Biochemist: The target is a ferritin-like domain-containing protein from Cystobacterineae, possibly just one domain of it.

Target sequence: MSCEAPLVCDGRRPEGLCSDGAVAKGTPVLGALFAKMAHLEAASVPAFERLAEELAGHGAPEHLVRAARRSAKDEVRHAEAMESLARRHGAPMPELQVQPFQPRSLEALAIENAVEGCVRETYGALLAGWQARSAEDAQVRESLGTIAPDELRHAELSLAIDAWAMEQLSPEARERVNAARREAWRQLEQDASASHLPDEVVRLSGLPSADVASRLVRALASELMPGALA

Starting nanobody, numbered sequentially: QWQLVESGGGLVQAGGSLRLSCTASGFSIFLYPMGWYRQTAGNEREWVAFIGFLSSTNYADSVKGRFTISRDNAKNTVYLQMNSLKPEDTAVYYCATKPLTDDGKRSWGQGTPVTVSS

Modelled complex:
Amino acid sequence: MSCEAPLVCDGRRPEGLCSDGAVAKGTPVLGALFAKMAHLEAASVPAFERLAEELAGHGAPEHLVRAARRSAKDEVRHAEAMESLARRHGAPMPELQVQPFQPRSLEALAIENAVEGCVRETYGALLAGWQARSAEDAQVRESLGTIAPDELRHAELSLAIDAWAMEQLSPEARERVNAARREAWRQLEQDASASHLPDEVVRLSGLPSADVASRLVRALASELMPGALA
Amino acid sequence: QWQLVESGGGLVQAGGSLRLSCTASGFSIFLYPMGWYRQTAGNEREWVAFIGFLSSTNYADSVKGRFTISRDNAKNTVYLQMNSLKPEDTAVYYCATKPLTDDGKRSWGQGTPVTVSS
């Protein structure tokens, strides 16, 4: 029997992330959701700091490096906003554990950027805006309304990094990056379809039901990588 | 309630330019693919241009290279820059949201007339 945790895409998962944002048994479901969102936002801080370091090390244009550093600062504010929502709904803050990283090849960086940025953060930006419109809870609408423009800029940054990296990579490496991107769309749709939330949580948080979430992922994939979900 | 209001239409000579605006209220265009359509009397609305979630753009073949769709999220406004206008571009121009899902109903503006004279 599958008990699925809510799908959260409000940030970038750094390599070496060991914690999962789980909270104590008995925590109210809405609070657990916001705690998981806060955890991913917090994890995004080292993810973007490391991204900036790796971009610089590979000679990326300075404006991409600066944008990654700015994105790390955005994620601090986003983590604080989600933590505030979690506390209001009775959730303790889960600990964040990220193992040390070593700078990686350009291909490894490009794969992570395609999966975490181009696919997952793009959906996360859509979700933030969707929640800002759909949530019954006024504080959720306000918080996500503030966050959504930042998340759109993070998604746009991911596409710019992808374009730059793909120009540098061999044809064989580009194909591996595109294969990873395609698999990320497939996995995201599968995760969205499996994400079952109580009706009250859907209504209050503004997250889409599994059926609607699957349709949203399919719509984005159709726009951004036609044929990925054939 | 969601509303879309087009403006910027008018009379222009062939070869001229116009810039149409579509301002949304009641929702954020940030989230929704937006499109421009046009209609002549007695015909169905014809798709003209589309701008997607991450500002990807597509155009009907008849306008490609001459028209440019763009948006300003801060002003909640989508634009259609129409250059090198031809008499066959004469129509009422509508903006609309493109549905993201089957239950995303398309919203339309009232239209702005464009007349291109010889």

Where is the site?

Structural biologist: On target helices, where nonpolar residues such as L126, W130, L152 and L216 lie alongside charged R133, R215 and E223. Structures and outcomes alike are computed rather than measured, with each edit judged by how the predicted interface scores.

Biochemist: The first design has F to M at position 30 in CDR1 and G to N at position 52 in CDR2. What happens?

Structural biologist: F30 rests against target A148, P149 and L152, while G52 grazes E223. The design scores below its parent, meaning the best design so far. It has no reliable placement, so contacts cannot explain why.

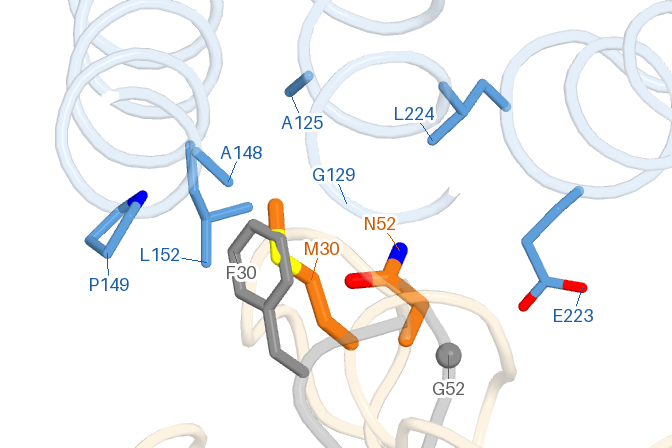
F to M at position 30 and G to N at position 52, old side chains gray and new orange, with target residues including L152 and E223 in blue. Each close-up shows one of several predicted models, with close polar atoms joined by dashes; only those that persist from model to model count as bonds in the text.

Biochemist: What about L to I at both position 31 and, in CDR3, position 100?

Structural biologist: L31 touches target G129, and L100 touches target L216. This also scores below the parent, with an uncertain pose. Either edit could be responsible.

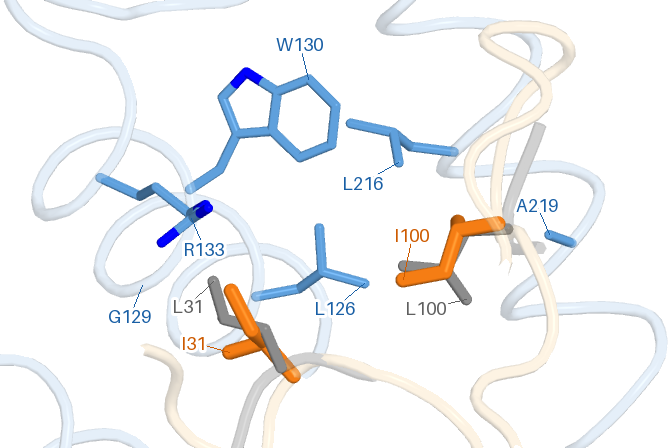
L to I at positions 31 and 100, with target G129, W130 and L216.

Biochemist: And F to I at position 30, F to W at position 53 and D to L at position 103?

Structural biologist: F30 covers the target's A148 patch. F53, in CDR2, nestles among target T122, A125, L126, L152 and L220, and its backbone hydrogen-bonds to E223. D103 forms a salt bridge with target R215. The design scores far below the parent, without a dependable pose. Tryptophan may be too bulky, though the edits cannot be separated.

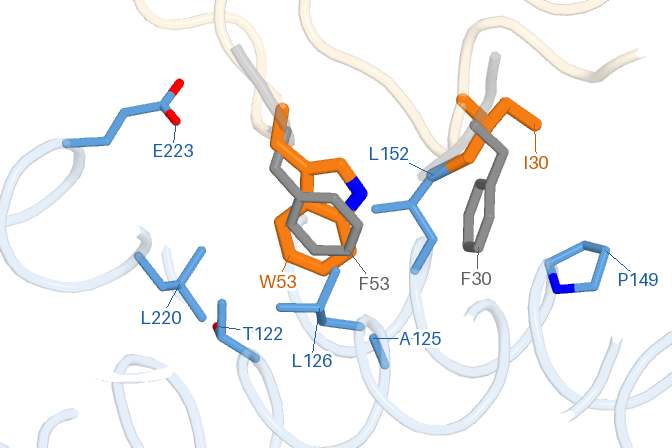
F to W at position 53 and F to I at position 30, with target L126, P149 and L152.

Biochemist: Next come L to I at position 31, Y to D at position 32 and T to Y at position 101.

Structural biologist: L31 meets target G129, Y32 leans on and hydrogen-bonds to target R133, and T101 touches target R215 and L216. This scores above the parent, and all three edits carry forward. I31 adds target L126, W130 and R133, D32 makes a salt bridge with R133, and Y101 lies against target W130, V212 and R215. Broader packing and charge pairing plausibly share the credit.

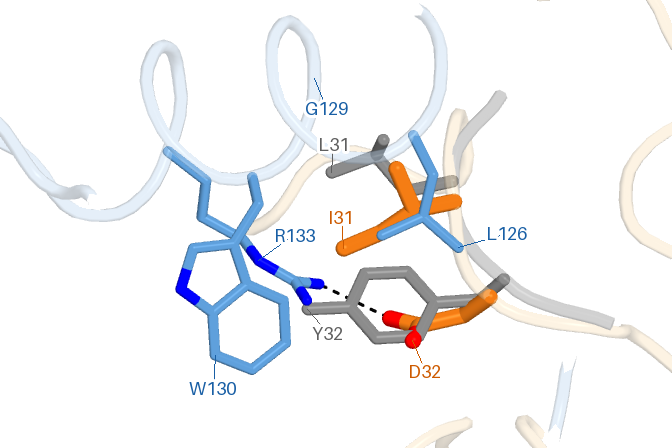
L to I at position 31 and Y to D at position 32, with target L126, G129, W130 and R133.

Biochemist: How about I to F at position 31, S to K at position 56 and Y to D at position 101?

Structural biologist: I31 and Y101 both touch target W130, and S56, in CDR2, hydrogen-bonds to target E223. The result scores below the new parent. K56 rests on E223, but F31 loses target L126 and D101 keeps only W130. Reduced packing is a likely cost.

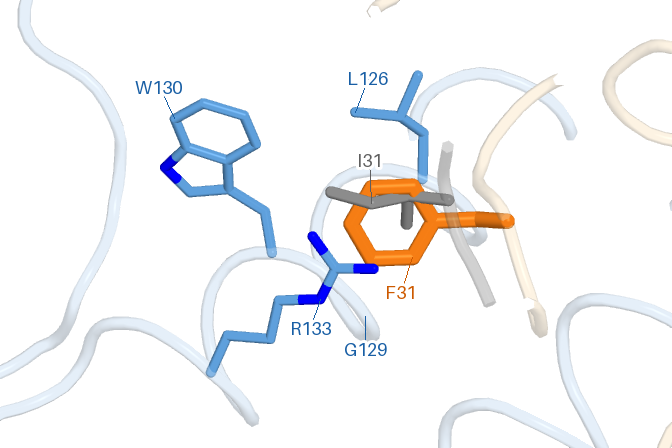
I to F at position 31, with target L126, G129, W130 and R133.

Biochemist: And I to E at position 31, S to Y at position 56 and L to Y at position 100?

Structural biologist: I31 sits on the target's W130 helix, S56 bonds to E223, and L100 now touches target L126, L216 and A219. This scores below the parent. E31 contacts only target L152, and Y56 merely brushes E223. Y100 trades L216 for a hydrogen bond to E223, and binder L54 loses target L224. The new bond probably cannot repay the lost nonpolar contact.

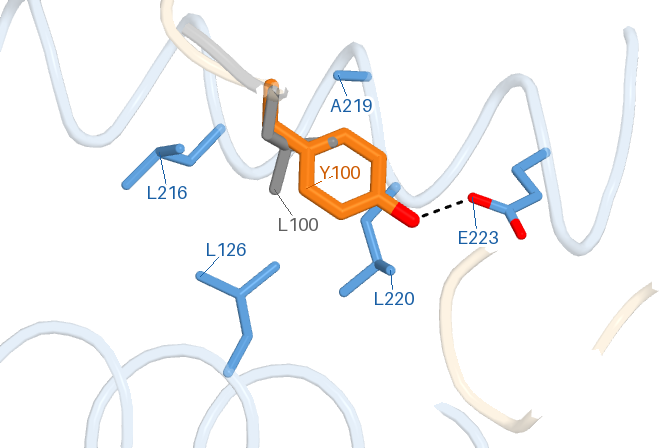
L to Y at position 100, with target L126, L216, A219 and E223.

Biochemist: What of D to R at position 32, F to L at position 53 and S to E at position 56?

Structural biologist: D32 pairs with target R133, F53 sits among target leucines, and S56 bonds to target E223. The design scores far below the parent. No trustworthy pose emerges, but like charges near R133 and E223 could repel, and the ring at position 53 is gone.

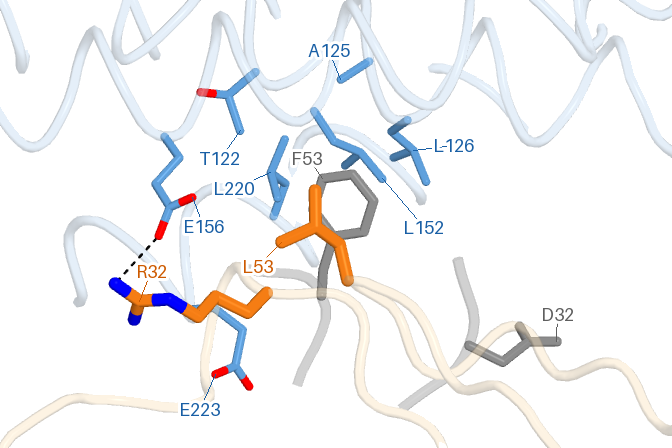
F to L at position 53 and D to R at position 32, with target L126, L152 and L220.

Biochemist: Then F to S at position 53, S to F at position 56 and Y to A at position 101?

Structural biologist: The old residues contact the target's leucine cluster, E223 and W130 patch, respectively. Replacing them scores far below the parent and leaves the placement unresolved. Shrinking two aromatic side chains may remove too much packing.

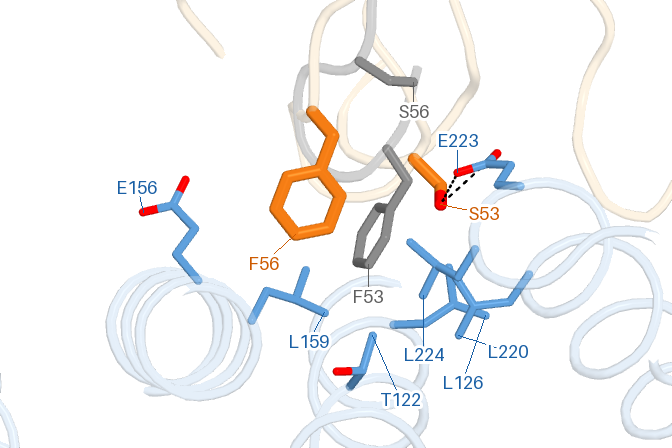
F to S at position 53 and S to F at position 56, with target L126, L220 and E223.

Biochemist: And I to V at position 31 with F to N at position 53?

Structural biologist: Both old residues touch target L126 and its neighbors. The pair scores far below the parent. Without a reliable pose, I can only suspect that polar asparagine suits this oily surface poorly.

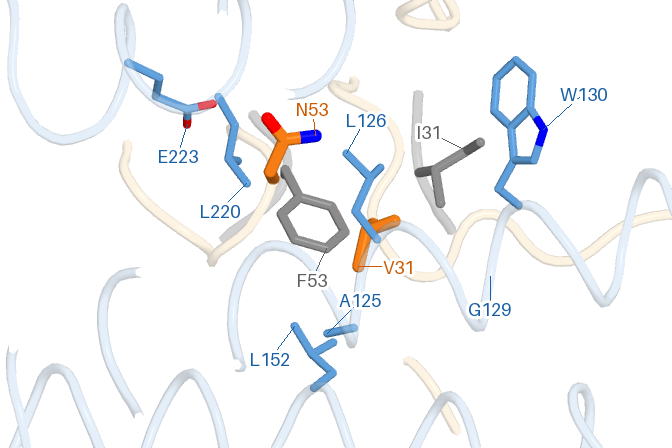
F to N at position 53 and I to V at position 31, with target L126, W130 and L152.

Biochemist: What about S to W at position 28, G to N at position 52 and L to F at position 100?

Structural biologist: S28 grazes target R133, G52 grazes E223, and L100 contacts target L126, L216 and A219. This design scores below the parent. W28 makes a backbone hydrogen bond to R133, F100 keeps the same partners, and N52 skims target E223 and L224. However, binder F53 and S56 lose their hydrogen bonds to E223, which may explain the drop.

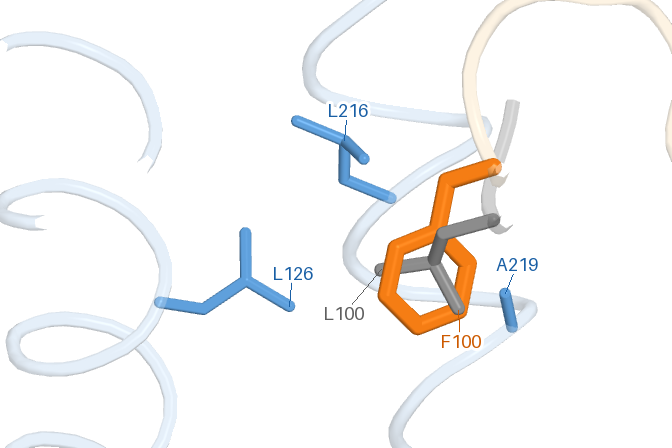
L to F at position 100, with target L126, L216 and A219.

Biochemist: And F to Y at position 30 with F to P at position 53?

Structural biologist: F30 touches target G129, A148 and L152, while F53 also meets L152 and bonds to E223 through its backbone. The design scores far below the parent, with no convincing pose. Proline lacks both the aromatic ring and a backbone NH, and either loss could matter.

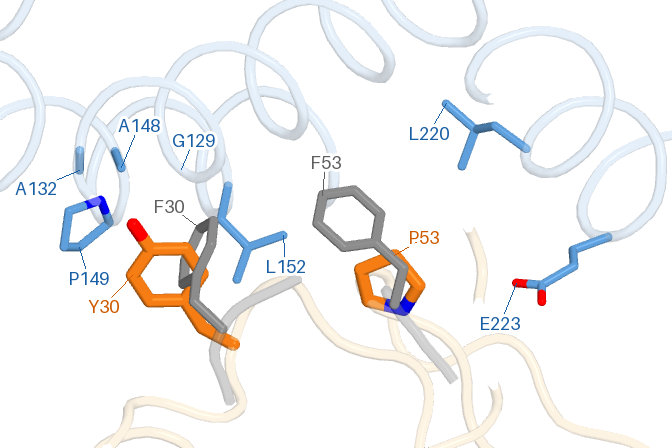
F to P at position 53 and F to Y at position 30, with target A148, L152 and E223.

Biochemist: How do F to L at position 30, G to S at position 52 and S to K at position 56 fare?

Structural biologist: F30 lies on the target's A148 patch, G52 grazes target E223, and S56 hydrogen-bonds to it. Together the edits score far above the parent, and all are kept. L30 touches target A148, P149 and L152. S52 hydrogen-bonds to E223, and K56 to its backbone, although F53 loses its own bond there. Binder L100 gains target W130, and Y101 gains L216. Reorganized bonding around E223 may help, but no edit is isolated.

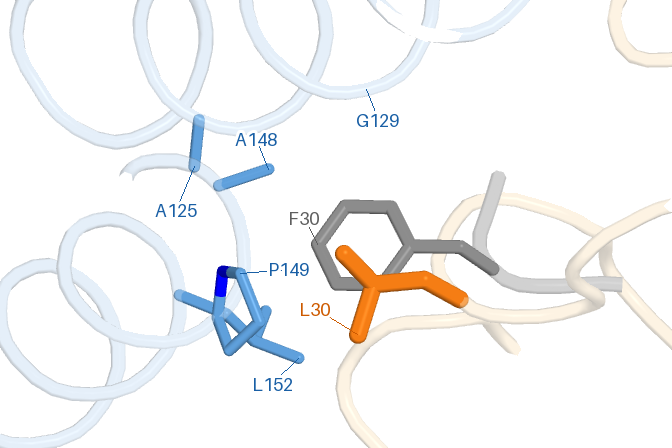
F to L at position 30, with target A148, P149 and L152.

Biochemist: What about L to F at position 30 with Y to D at position 101?

Structural biologist: L30 covers the target's A148 patch, and Y101 spans target W130, V212, R215 and L216. This scores about level with the parent, which stays. F30 adds target G129, while D101 packs against only W130 and makes a backbone hydrogen bond to R215. Gains and losses may cancel.

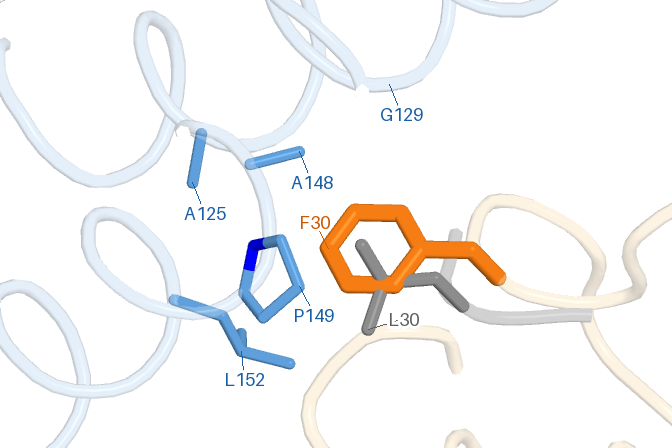
L to F at position 30, with target G129, A148 and L152.

Biochemist: And L to F at position 30 with D to G at position 103?

Structural biologist: L30 has those same contacts, and D103 forms its salt bridge with target R215. The design scores above the parent and replaces it. F30 again adds G129, G103 makes no stable contact, and binder D102 gains a backbone hydrogen bond to R215. Glycine may let CDR3 settle differently, though F30 could contribute too.

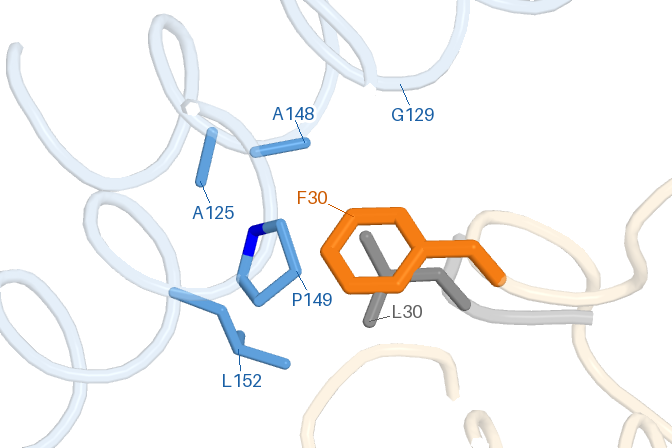
L to F at position 30, with target G129, P149 and L152.

Biochemist: Which design is best overall?

Structural biologist: That one, which scores far above the start with a confidently predicted interface. It carries I31, D32, S52, K56, Y101 and G103, with F30 restored.

Final sequence: QWQLVESGGGLVQAGGSLRLSCTASGFSIFIDPMGWYRQTAGNEREWVAFISFLSKTNYADSVKGRFTISRDNAKNTVYLQMNSLKPEDTAVYYCATKPLYDGGKRSWGQGTPVTVSS

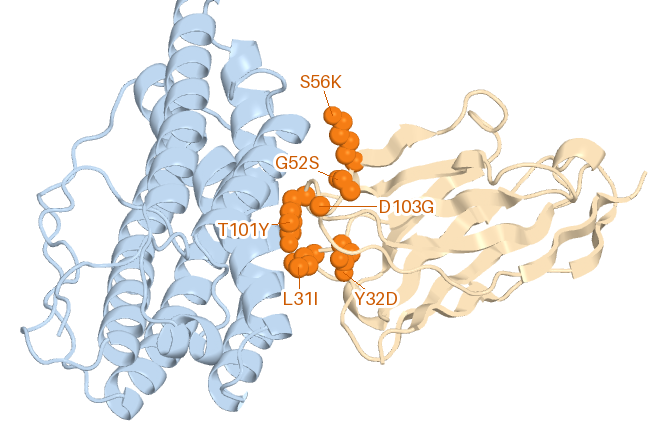
The final complex, target pale blue and binder pale orange, with side chains that differ from the start as orange spheres.

Biochemist: So what does this target want from a binder?

Structural biologist: The predictions favor nonpolar packing along the helices: F or L at position 30, I31, F53, L54 and L100. Y101 extends that surface, though it appears replaceable. Around it, they favor acidic D32 facing target R133, small polar S52 together with K56 at target E223, and glycine at position 103, where the salt bridge seems dispensable.

Above all, they argue against replacing F53, since every design that does so scores far below its parent. Asparagine at position 52, aromatics at position 100 and like charges facing R133 or E223 also appear only in lower-scoring designs. Because the edits always come in groups, each of these preferences remains an inference.